# An antibody Fv against ribosomal protein mL49

## The starting interface

The starting design is an antibody Fv modelled against the large ribosomal subunit protein mL49 of Schizosaccharomyces pombe. Every structure and binding effect described here comes from computation, and none from measurement.

Target sequence: STIASESLRFHVSRTPSKNLPVYLDYKQRGTKILTLIRKIHGDSNALRLRLISTLKMSPKDVYVNKLTNQVVLKGNHIVTVREWLQDQGF

Starting design: VH: QVQLVQSGAEVKKPGSSVKVSCKASGGSFRARPLHWVRQAPGQGLEWMGEIWLLLGTIDYNQRFKGRVTITADESTSTAYMELSSLRSEDTAVYYCARFGFVNPNNDKNIWGQGTLVTVSS VL: DIVMTQTPLSLSVTPGQPASISCRSSQSLLDEYGFTLLHWYLQKPGQSPQLLIYEVSNRASGVPDRFSGSGSGTDFTLKISRVEAEDVGVYYCMQSVESPHTFGQGTKLEIK

In silico complex, binder last:
């Protein structure tokens, strides 16, 4: 996606295998599920805010990991996030 | 690429119902809300409701007080809007439309061609 | 329901001259995450509406740069720097910050 991010303050790159970089991460012996968005270029908080607004999520359930620049969603949102990203042209 | 094709014009009597179809092609059917908007002759636009399969939600304009029912068949990529207890003021062109635009390369805000529904005795 | 009020309701413009359309909402269109969900549509004669501007000031794909949007809160403006013949039609503002989504009454643009 080359012109997908013209007006956006962020871009999400696909993996070399052309897959959207959205993964599940299981924490605390599998009792906590996180959905991670990786390979974010630009303003990760802008992506976070857009997700919350568009998908009507709780702000407390979506955060930016400042060390990795990844957006993290509490719970299993892998299908929803991948479909949303694809629709956004990433 | 993406196209919304609606069913043909209908003439209905007061008190009856109409069901308009909207077939989507050339893109993901479930990823964006699909909206219904009507326009009475010579008048403005009025939002009737939406269905969003990705989130599993349906939302209606309460002005229609339960007269509108929106459904979708994902296997045929077709949405439906049914308006019951028709009155003459329901005469309008009914549009289906896809809204969903947070970036410019995917601003496929596509409207169907419209379906004229005429309610007359 | 958020009431959207457009002025003027009709506008006749000499080709090459600017045009300006105002849209006011009965409450703020700024959502709690910093997005202002005000959009502009053009319905050309005999056609379905088409998106011109989304989120106040962003031009949709293929929309000429003579179209610009501005505003915040409850007060918004669509400007056409030099009106051309293909700009004729009815312009609508629309809010998507809350249900039901609502449109302004429309502004009919004609060439003088």
């Amino acid at each position: 996606s080359t012109i997908a991010s013209e007006s956006l303050r962020f871009h999400v790159s696909r993996t070399p295998s052309k897959n959207l970089p959205v993964y599940l991460d299981y924490k605390q012996r599998g009792t906590k599920i996180l959905t991670l968005i990786r390979k974010i270029h630009g303003d990760s908080n802008a992506l976070r805010l857009r997700l919350i607004s568009t998908l009507k999520m709780s702000p407390k359930d979506v955060y930016v990991n400042k060390l990795t620049n990844q957006v993290v969603l509490k719970g299993n949102h892998i299908v929803t996030v991948r479909e949303w990203l694809q629709d956004q042209g990433f | 690429q993406v196209q919304l094709v609606q069913s043909g014009a209908e003439v209905k009597k007061p008190g009856s119902s109409v069901k308009v179809s909207c077939k989507a092609s050339g893109g993901s059917f479930r990823a964006r809300p699909l909206h219904w908007v009507r326009q009475a002759p010579g008048q403005g636009l009025e939002w009737m409701g939406e269905i969003w399969l990705l989130l599993g939600t349906i939302d209606y304009n309460q002005r229609f007080k339960g007269r509108v029912t929106i459904t979708a068949d994902e296997s045929t990529s077709t949405a439906y809007m049914e308006l019951s207890s028709l009155r003459s003021e329901d005469t309008a062109v009914y549009y289906c439309a896809r809204f969903g635009f947070v970036n410019p390369n995917n601003d496929k805000n596509i409207w169907g061609q419209g379906t004229l529904v005429t309610v007359s005795s | 329901d958020i009431v959207m009020t457009q002025t003027p309701l009709s506008l006749s413009v000499t080709p090459g001259q600017p045009a300006s359309i105002s849209c006011r909402s009965s409450q703020s269109l700024l959502d709690e995450y910093g997005f202002t969900l005000l959009h502009w549509y053009l319905q050309k004669p005999g056609q379905s509406p088409q998106l011109l501007i989304y989120e106040v000031s962003n031009r949709a794909s293929g929309v000429p740069d003579r179209f610009s949007g501005s505003g915040s809160g409850t007060d918004f403006t669509l400007k056409i720097s030099r009106v051309e013949a293909e700009d004729v039609g009815v312009y609508y503002c629309m809010q998507s910050v809350e249900s039901p989504h609502t449109f302004g009454q429309g502004t009919k643009l004609e060439i003088k």

Numbering runs sequentially along each chain and follows no antibody scheme. Binder residues are marked VH or VL, and all others belong to the target.

VH lies along the target's C-terminal helix. In CDR-H1, VH Arg30 and VH Arg32 form salt bridges with Glu83 and Asp87, respectively. In CDR-H2, VH Leu54 rests against Thr80 and Glu83, while VH Trp52 reaches Thr54 and Leu55 on a second target helix. CDR-H3 meets Asp87, Gln88 and the target's N-terminal segment. VL covers the second helix around Arg50 and Ser53.

## VH loops around Glu83, Asp87 and Gln88

The first design mutates VH asparagine 106 to tyrosine. This CDR-H3 asparagine hydrogen bonds to the Asp87 backbone and lies against Gln88. With the mutation, the modelled complex seems more loosely bound. The ring covers Asp87, Gln88 and Gly89 but lacks the hydrogen bond, a trade that may be unfavorable in this particular sequence. The starting design is retained.

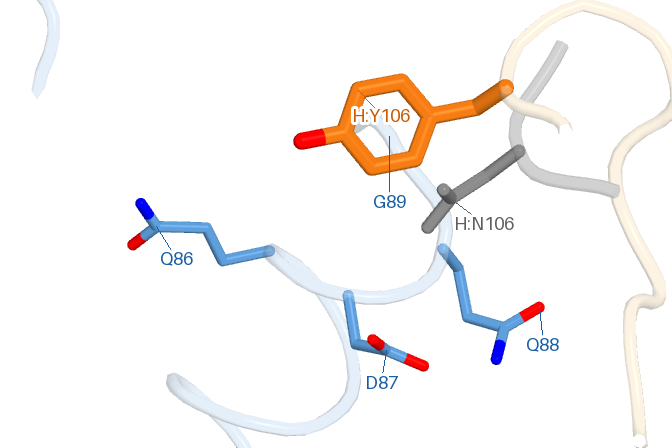
VH asparagine 106 to tyrosine beside Asp87, Gln88 and Gly89, with the old side chain gray, the new one orange and target residues blue. In every panel, a dashed line is a polar contact in that particular model; the description keeps to bonds found in a majority of the models.

The next mutation, VH arginine 30 to valine, replaces the salt bridge partner of Glu83. On this prediction, it would make binding weaker, and it is dropped. Valine finds no lasting contact, the binder shifts, and VH Ser28 hydrogen bonds to Glu83 instead. A short, neutral side chain probably cannot replace the arginine's reach and charge.

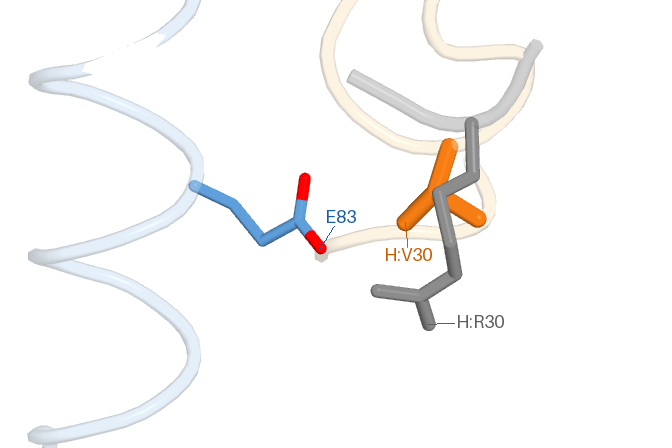
VH arginine 30 to valine, with Glu83.

VH asparagine 105 to serine alters a CDR-H3 residue that only grazes Ile3, Ala4, Gln88 and Gly89. For predicted binding, the mutation is inconsequential, and the starting design stands. Serine just brushes Ala4, so one marginal contact appears to replace another.

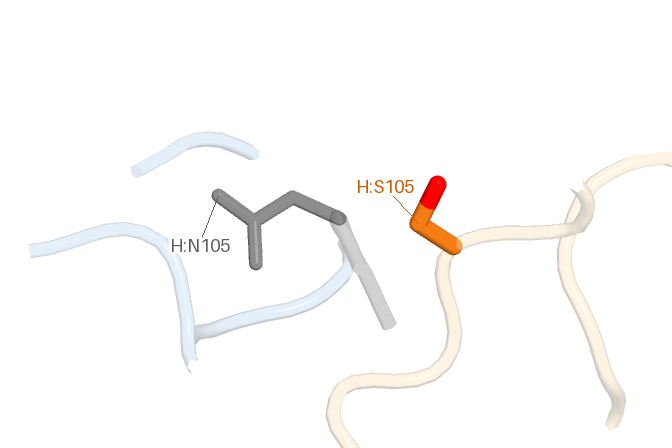
VH asparagine 105 to serine, with the old binder laid onto the new pose.

VH valine 102 to isoleucine enlarges a CDR-H3 residue in faint contact with Gln88. Judged against the best design so far, it confers essentially no change in computed binding and is not kept. Isoleucine settles against Leu8, Arg50, Trp84 and Gln88. That packing may be offset elsewhere, since VH Asn106 loses its bond to Asp87 and VH Asp107 comes close to that same negatively charged residue.

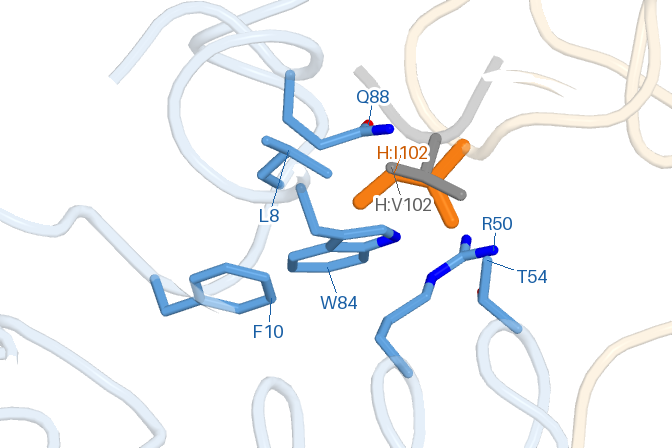
VH valine 102 to isoleucine among Leu8, Arg50, Trp84 and Gln88.

VH asparagine 105 to methionine puts a longer, nonpolar side chain at the position skimming Ile3, Ala4, Gln88 and Gly89. This is expected to leave the strength of the complex unchanged, and it is set aside. Methionine only grazes Ser5, which suggests that it finds no pocket to fill.

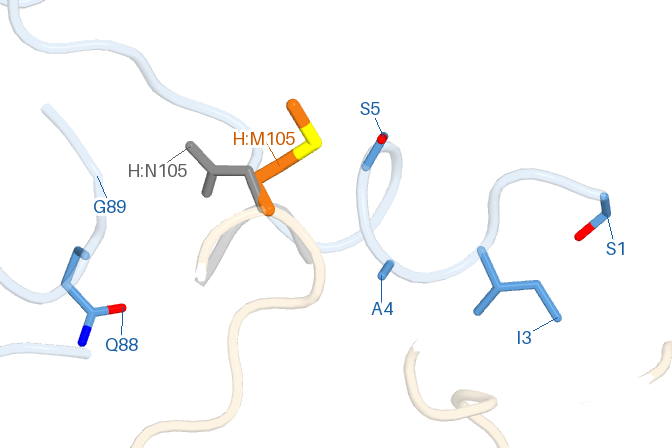
VH asparagine 105 to methionine near Ile3, Ala4, Ser5 and Gln88.

One design combines VH arginine 30 to glycine with VH asparagine 103 to tyrosine. The arginine pairs with Glu83, while the CDR-H3 asparagine touches Leu8 and Gln88 and hydrogen bonds to the latter's backbone. The variant is predicted to be far less able to bind the target and is discarded. It cannot be placed reliably, so its contacts are unknown. Loss of the salt bridge and crowding by the ring are both plausible, but their effects cannot be separated.

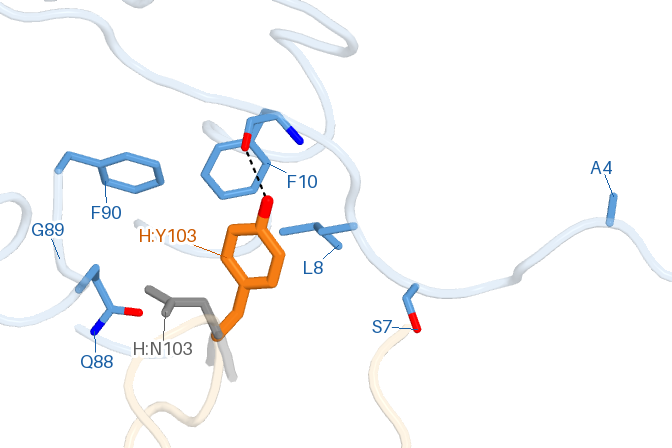
VH asparagine 103 to tyrosine near Leu8, Phe10 and Gln88.

VH arginine 32 to lysine keeps the positive charge on a residue that rests on Asp87 and pairs with it. With lysine, the modelled complex seems more loosely bound, so arginine stays. Both the packing and the salt bridge persist, leaving the loss unexplained by contacts. Arginine's flat guanidinium group may engage a carboxylate better than a single amine does.

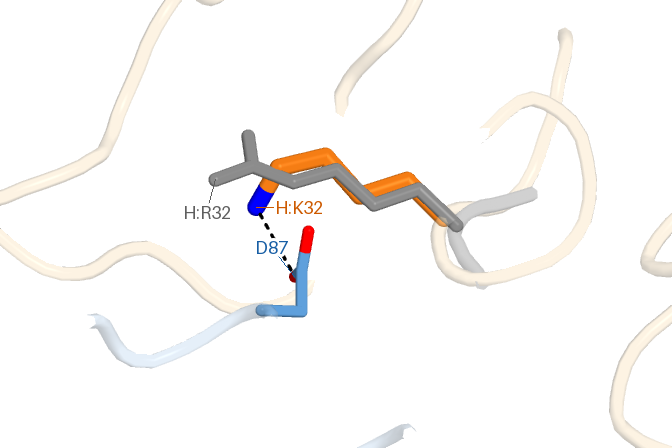
VH arginine 32 to lysine, with Asp87.

## CDR-H3 and the VL framework

The next design joins VH asparagine 106 to tyrosine with VL tyrosine 54 to serine. The asparagine contacts Gln88 and the Asp87 backbone, and the framework tyrosine hydrogen bonds to Ser7. On this prediction, the pair would make binding slightly stronger, and this becomes the best design so far. VH Tyr106 lies on Gln88 and Gly89, while VL Ser54 has no stable partner. Because the VH mutation alone is unfavorable, the VL mutation appears to tip the balance, though the contacts do not show how.

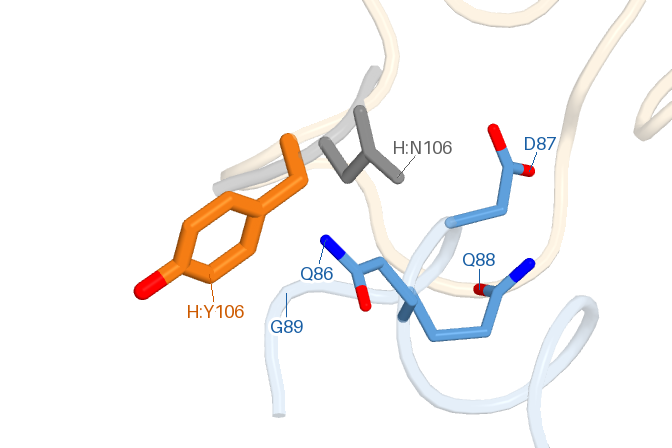
VH asparagine 106 to tyrosine beside Gln86, Asp87, Gln88 and Gly89.

VH asparagine 105 to serine is tested on this new background, where the asparagine only brushes Ser5. For predicted binding, it is slightly beneficial and is carried forward. Serine touches Ser5 just as lightly, so the small gain has no evident source at the interface.

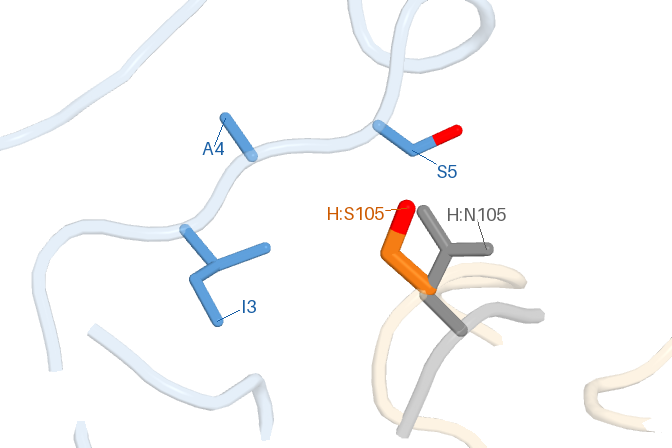
VH asparagine 105 to serine near Ile3, Ala4 and Ser5.

VH serine 105 to asparagine is then paired with VH tyrosine 106 to threonine, altering the faint contact with Ser5 and the packing against Gln88 and Gly89. Judged against the best design so far, the pair confers no clear change in computed binding, and neither is kept. The asparagine hydrogen bonds to Ser5, the threonine makes only glancing contact, and VH Lys108 engages Asp87 and Gln88. These gains and losses may cancel.

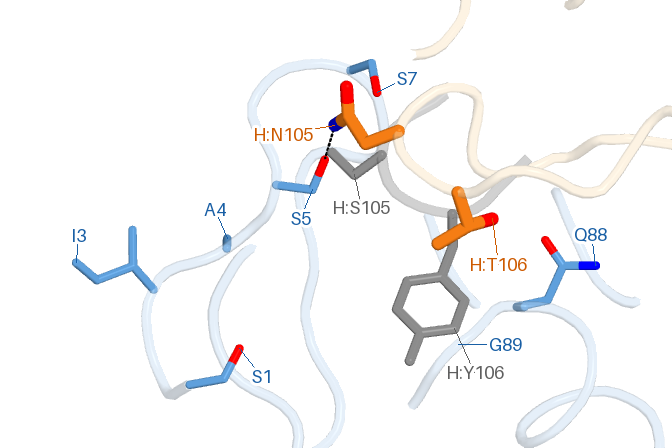
VH serine 105 to asparagine and VH tyrosine 106 to threonine, with Ser5, Gln88 and Gly89.

## Along the target's C-terminal helix

VH arginine 30 to aspartate reverses the charge of the residue paired with Glu83. The mutation is expected to weaken the complex greatly and is rejected. No dependable binding arrangement emerges. The likely cause is that a salt bridge gives way to repulsion between two acids, consistent with the milder loss for neutral valine.

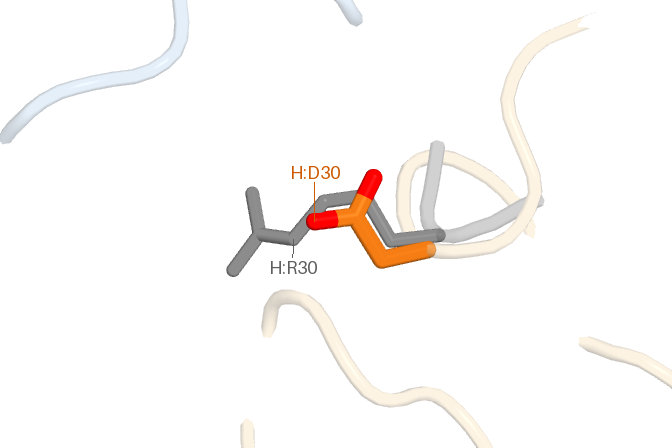
VH arginine 30 to aspartate, with the old binder superimposed on the new pose.

VH tyrosine 106 to asparagine removes the ring from Gln88 and Gly89 and restores the original residue. This variant is predicted to be about as able to bind the target, and tyrosine stays. Asparagine hydrogen bonds to the Gln88 backbone and touches Gly89, which apparently serves as well as the ring in this background.

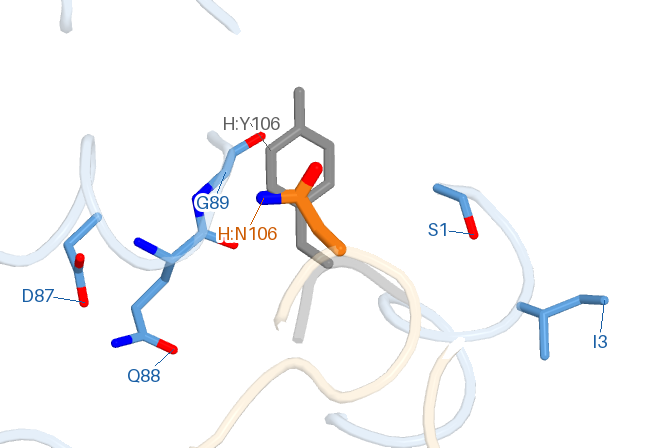
VH tyrosine 106 to asparagine near Asp87, Gln88 and Gly89.

In CDR-H2, VH leucine 54 to aspartate places an acid where leucine rests against Thr80 and Glu83. With it, the modelled complex seems more loosely bound, and leucine is retained. Aspartate touches Thr80 and hydrogen bonds to it, but the binder shifts and VH Arg30 loses its salt bridge. Repulsion from Glu83 probably costs more than the new bond provides.

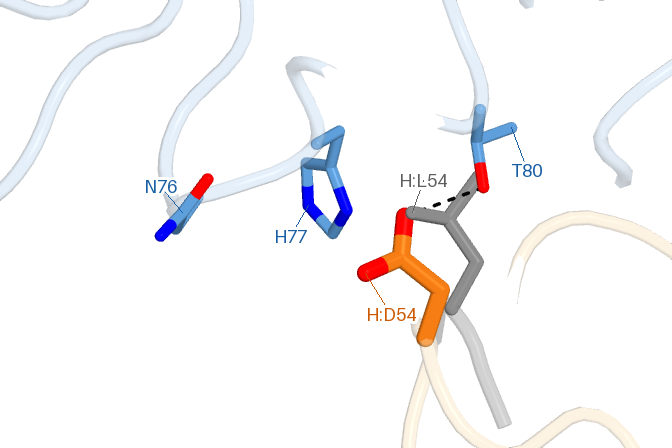
VH leucine 54 to aspartate near Asn76, His77 and Thr80, with the old binder laid onto the new pose.

VH aspartate 107 to asparagine neutralizes a CDR-H3 residue that has no consistent target contact. On this prediction, it would make binding stronger, and it joins the best design so far. Asparagine hydrogen bonds to Gln88, although VH Arg98 loses a salt bridge with Asp87 and VH Phe101 leaves Arg50. The gain plausibly reflects both the new bond and the removal of negative charge near Asp87.

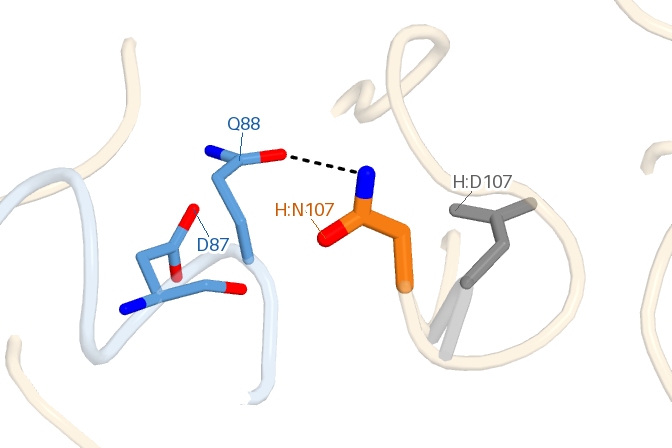
VH aspartate 107 to asparagine, with Asp87 and Gln88.

VH tyrosine 106 to asparagine is repeated beside this new neighbor, with the ring now covering Asp87, Gln88 and Gly89. For predicted binding, it is of little consequence and is not adopted. Asparagine keeps the contacts with Gln88 and Gly89 and bonds to the Asp87 backbone, which may compensate for its smaller surface.

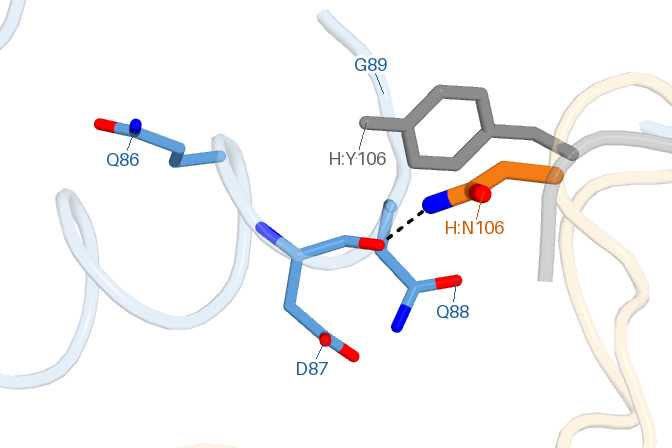
VH tyrosine 106 to asparagine beside Gln86, Asp87, Gln88 and Gly89.

## The periphery and CDR-H3

VH glycine 56 to aspartate, in CDR-H2, comes together with VL glutamate 32 to lysine, in CDR-L1. Neither original residue holds a contact with the target. Judged against the best design so far, the pair confers slightly improved computed binding, and both are carried forward. The new residues also lack stable partners. Longer-range electrostatics or loop shape could be involved, but neither mutation can be credited individually.

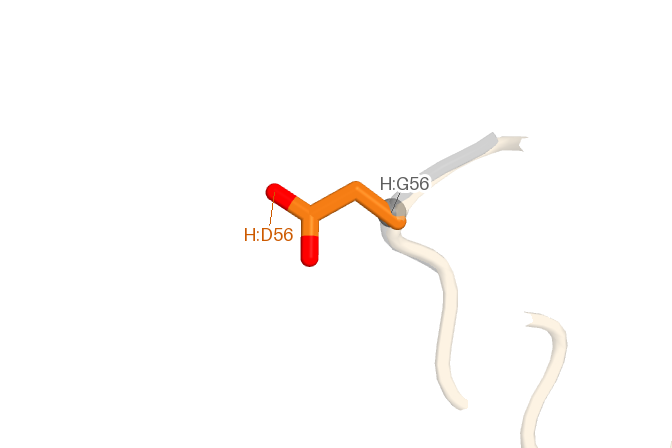
The site of VH glycine 56 to aspartate.

On this background, VH tyrosine 106 to asparagine again replaces the ring lying on Gln88 and Gly89. It is expected to leave the complex about as strong, so tyrosine remains. Asparagine touches both residues and hydrogen bonds to the Asp87 backbone, again suggesting two comparable ways to meet the end of the helix.

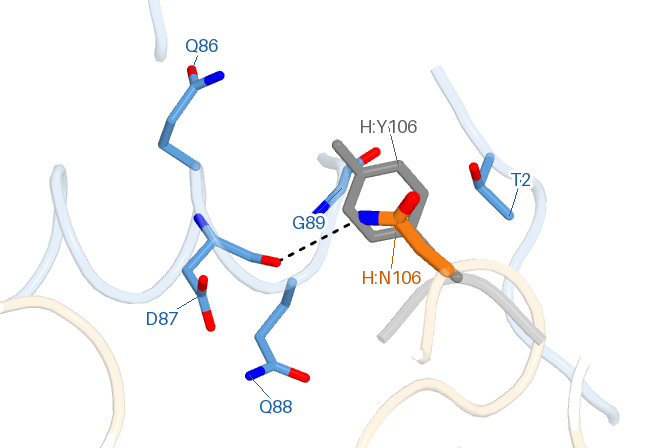
VH tyrosine 106 to asparagine near Thr2, Asp87, Gln88 and Gly89.

VH tyrosine 106 to aspartate brings a negative charge to the same contact with Gln88 and Gly89. The variant is predicted to be just about as able to bind and is not kept. Aspartate only skims Asp87, Gln88 and Gly89. Meanwhile VH Phe101 meets Leu8, Arg50 and Trp84 as VH Val102 leaves Arg50 and Gln88, so the loop may adjust to absorb the change.

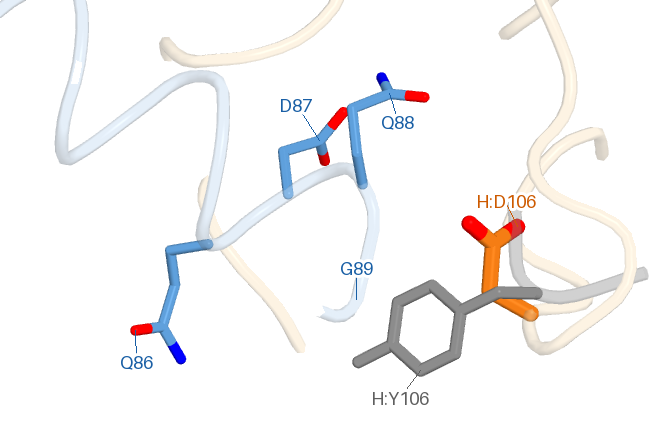
VH tyrosine 106 to aspartate beside Asp87, Gln88 and Gly89.

VH serine 105 to asparagine restores the original residue where serine lightly touches Ser5. With it, the modelled complex seems about as tightly bound, and serine stays. Asparagine gains a hydrogen bond to Ser5, but such a bond at the edge of an interface may be worth little more than one to water.

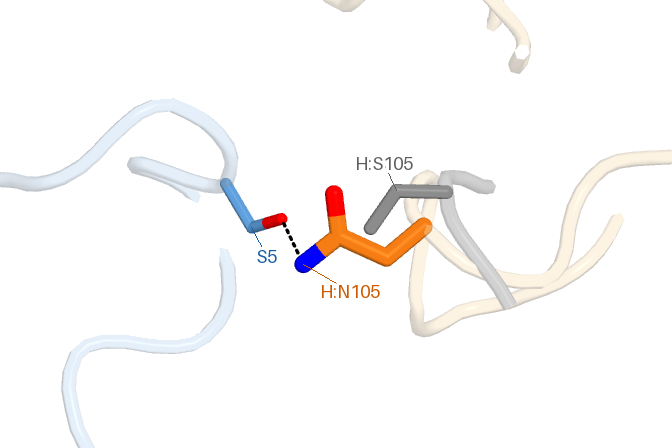
VH serine 105 to asparagine, with Ser5.

## The interface as a whole

The best design overall carries VH glycine 56 to aspartate, VH asparagine 105 to serine, VH asparagine 106 to tyrosine, VH aspartate 107 to asparagine, VL glutamate 32 to lysine and VL tyrosine 54 to serine. It is predicted to bind far better than the starting design, with moderate confidence in the modelled interface.

Final design: VH: QVQLVQSGAEVKKPGSSVKVSCKASGGSFRARPLHWVRQAPGQGLEWMGEIWLLLDTIDYNQRFKGRVTITADESTSTAYMELSSLRSEDTAVYYCARFGFVNPSYNKNIWGQGTLVTVSS VL: DIVMTQTPLSLSVTPGQPASISCRSSQSLLDKYGFTLLHWYLQKPGQSPQLLISEVSNRASGVPDRFSGSGSGTDFTLKISRVEAEDVGVYYCMQSVESPHTFGQGTKLEIK

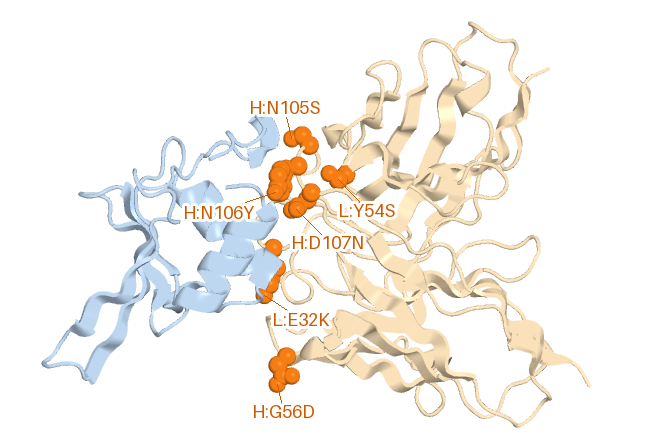
The final complex, with the target pale blue, the binder pale orange and side chains that differ from the start as orange spheres.

The predictions favor a binder that complements the acids of the target's C-terminal helix: arginine at VH 30 for Glu83, arginine over lysine at VH 32 for Asp87, and nonpolar leucine at VH 54 against Thr80. Near Gln88 they favor a neutral amide at VH 107, the clearest single gain. VH Val102 and VH Asn103 also meet Gln88, and isoleucine is tolerated in place of the valine. VH 105 and VH 106 accept several side chains, with preferences that depend on the surrounding sequence.

On the second helix, the models retain aromatic packing from VH Trp52, VL Tyr33 and VL Phe35, a hydrogen bond from VL Asp31 to Ser53, and a salt bridge from VL Glu55 to Arg50, although no mutation tests these residues. The predictions argue against giving up either CDR-H1 arginine and against acids at VH 30, VH 54 or VH 107. That penalty appears to be local, since aspartate is tolerated at VH 56 and VH 106.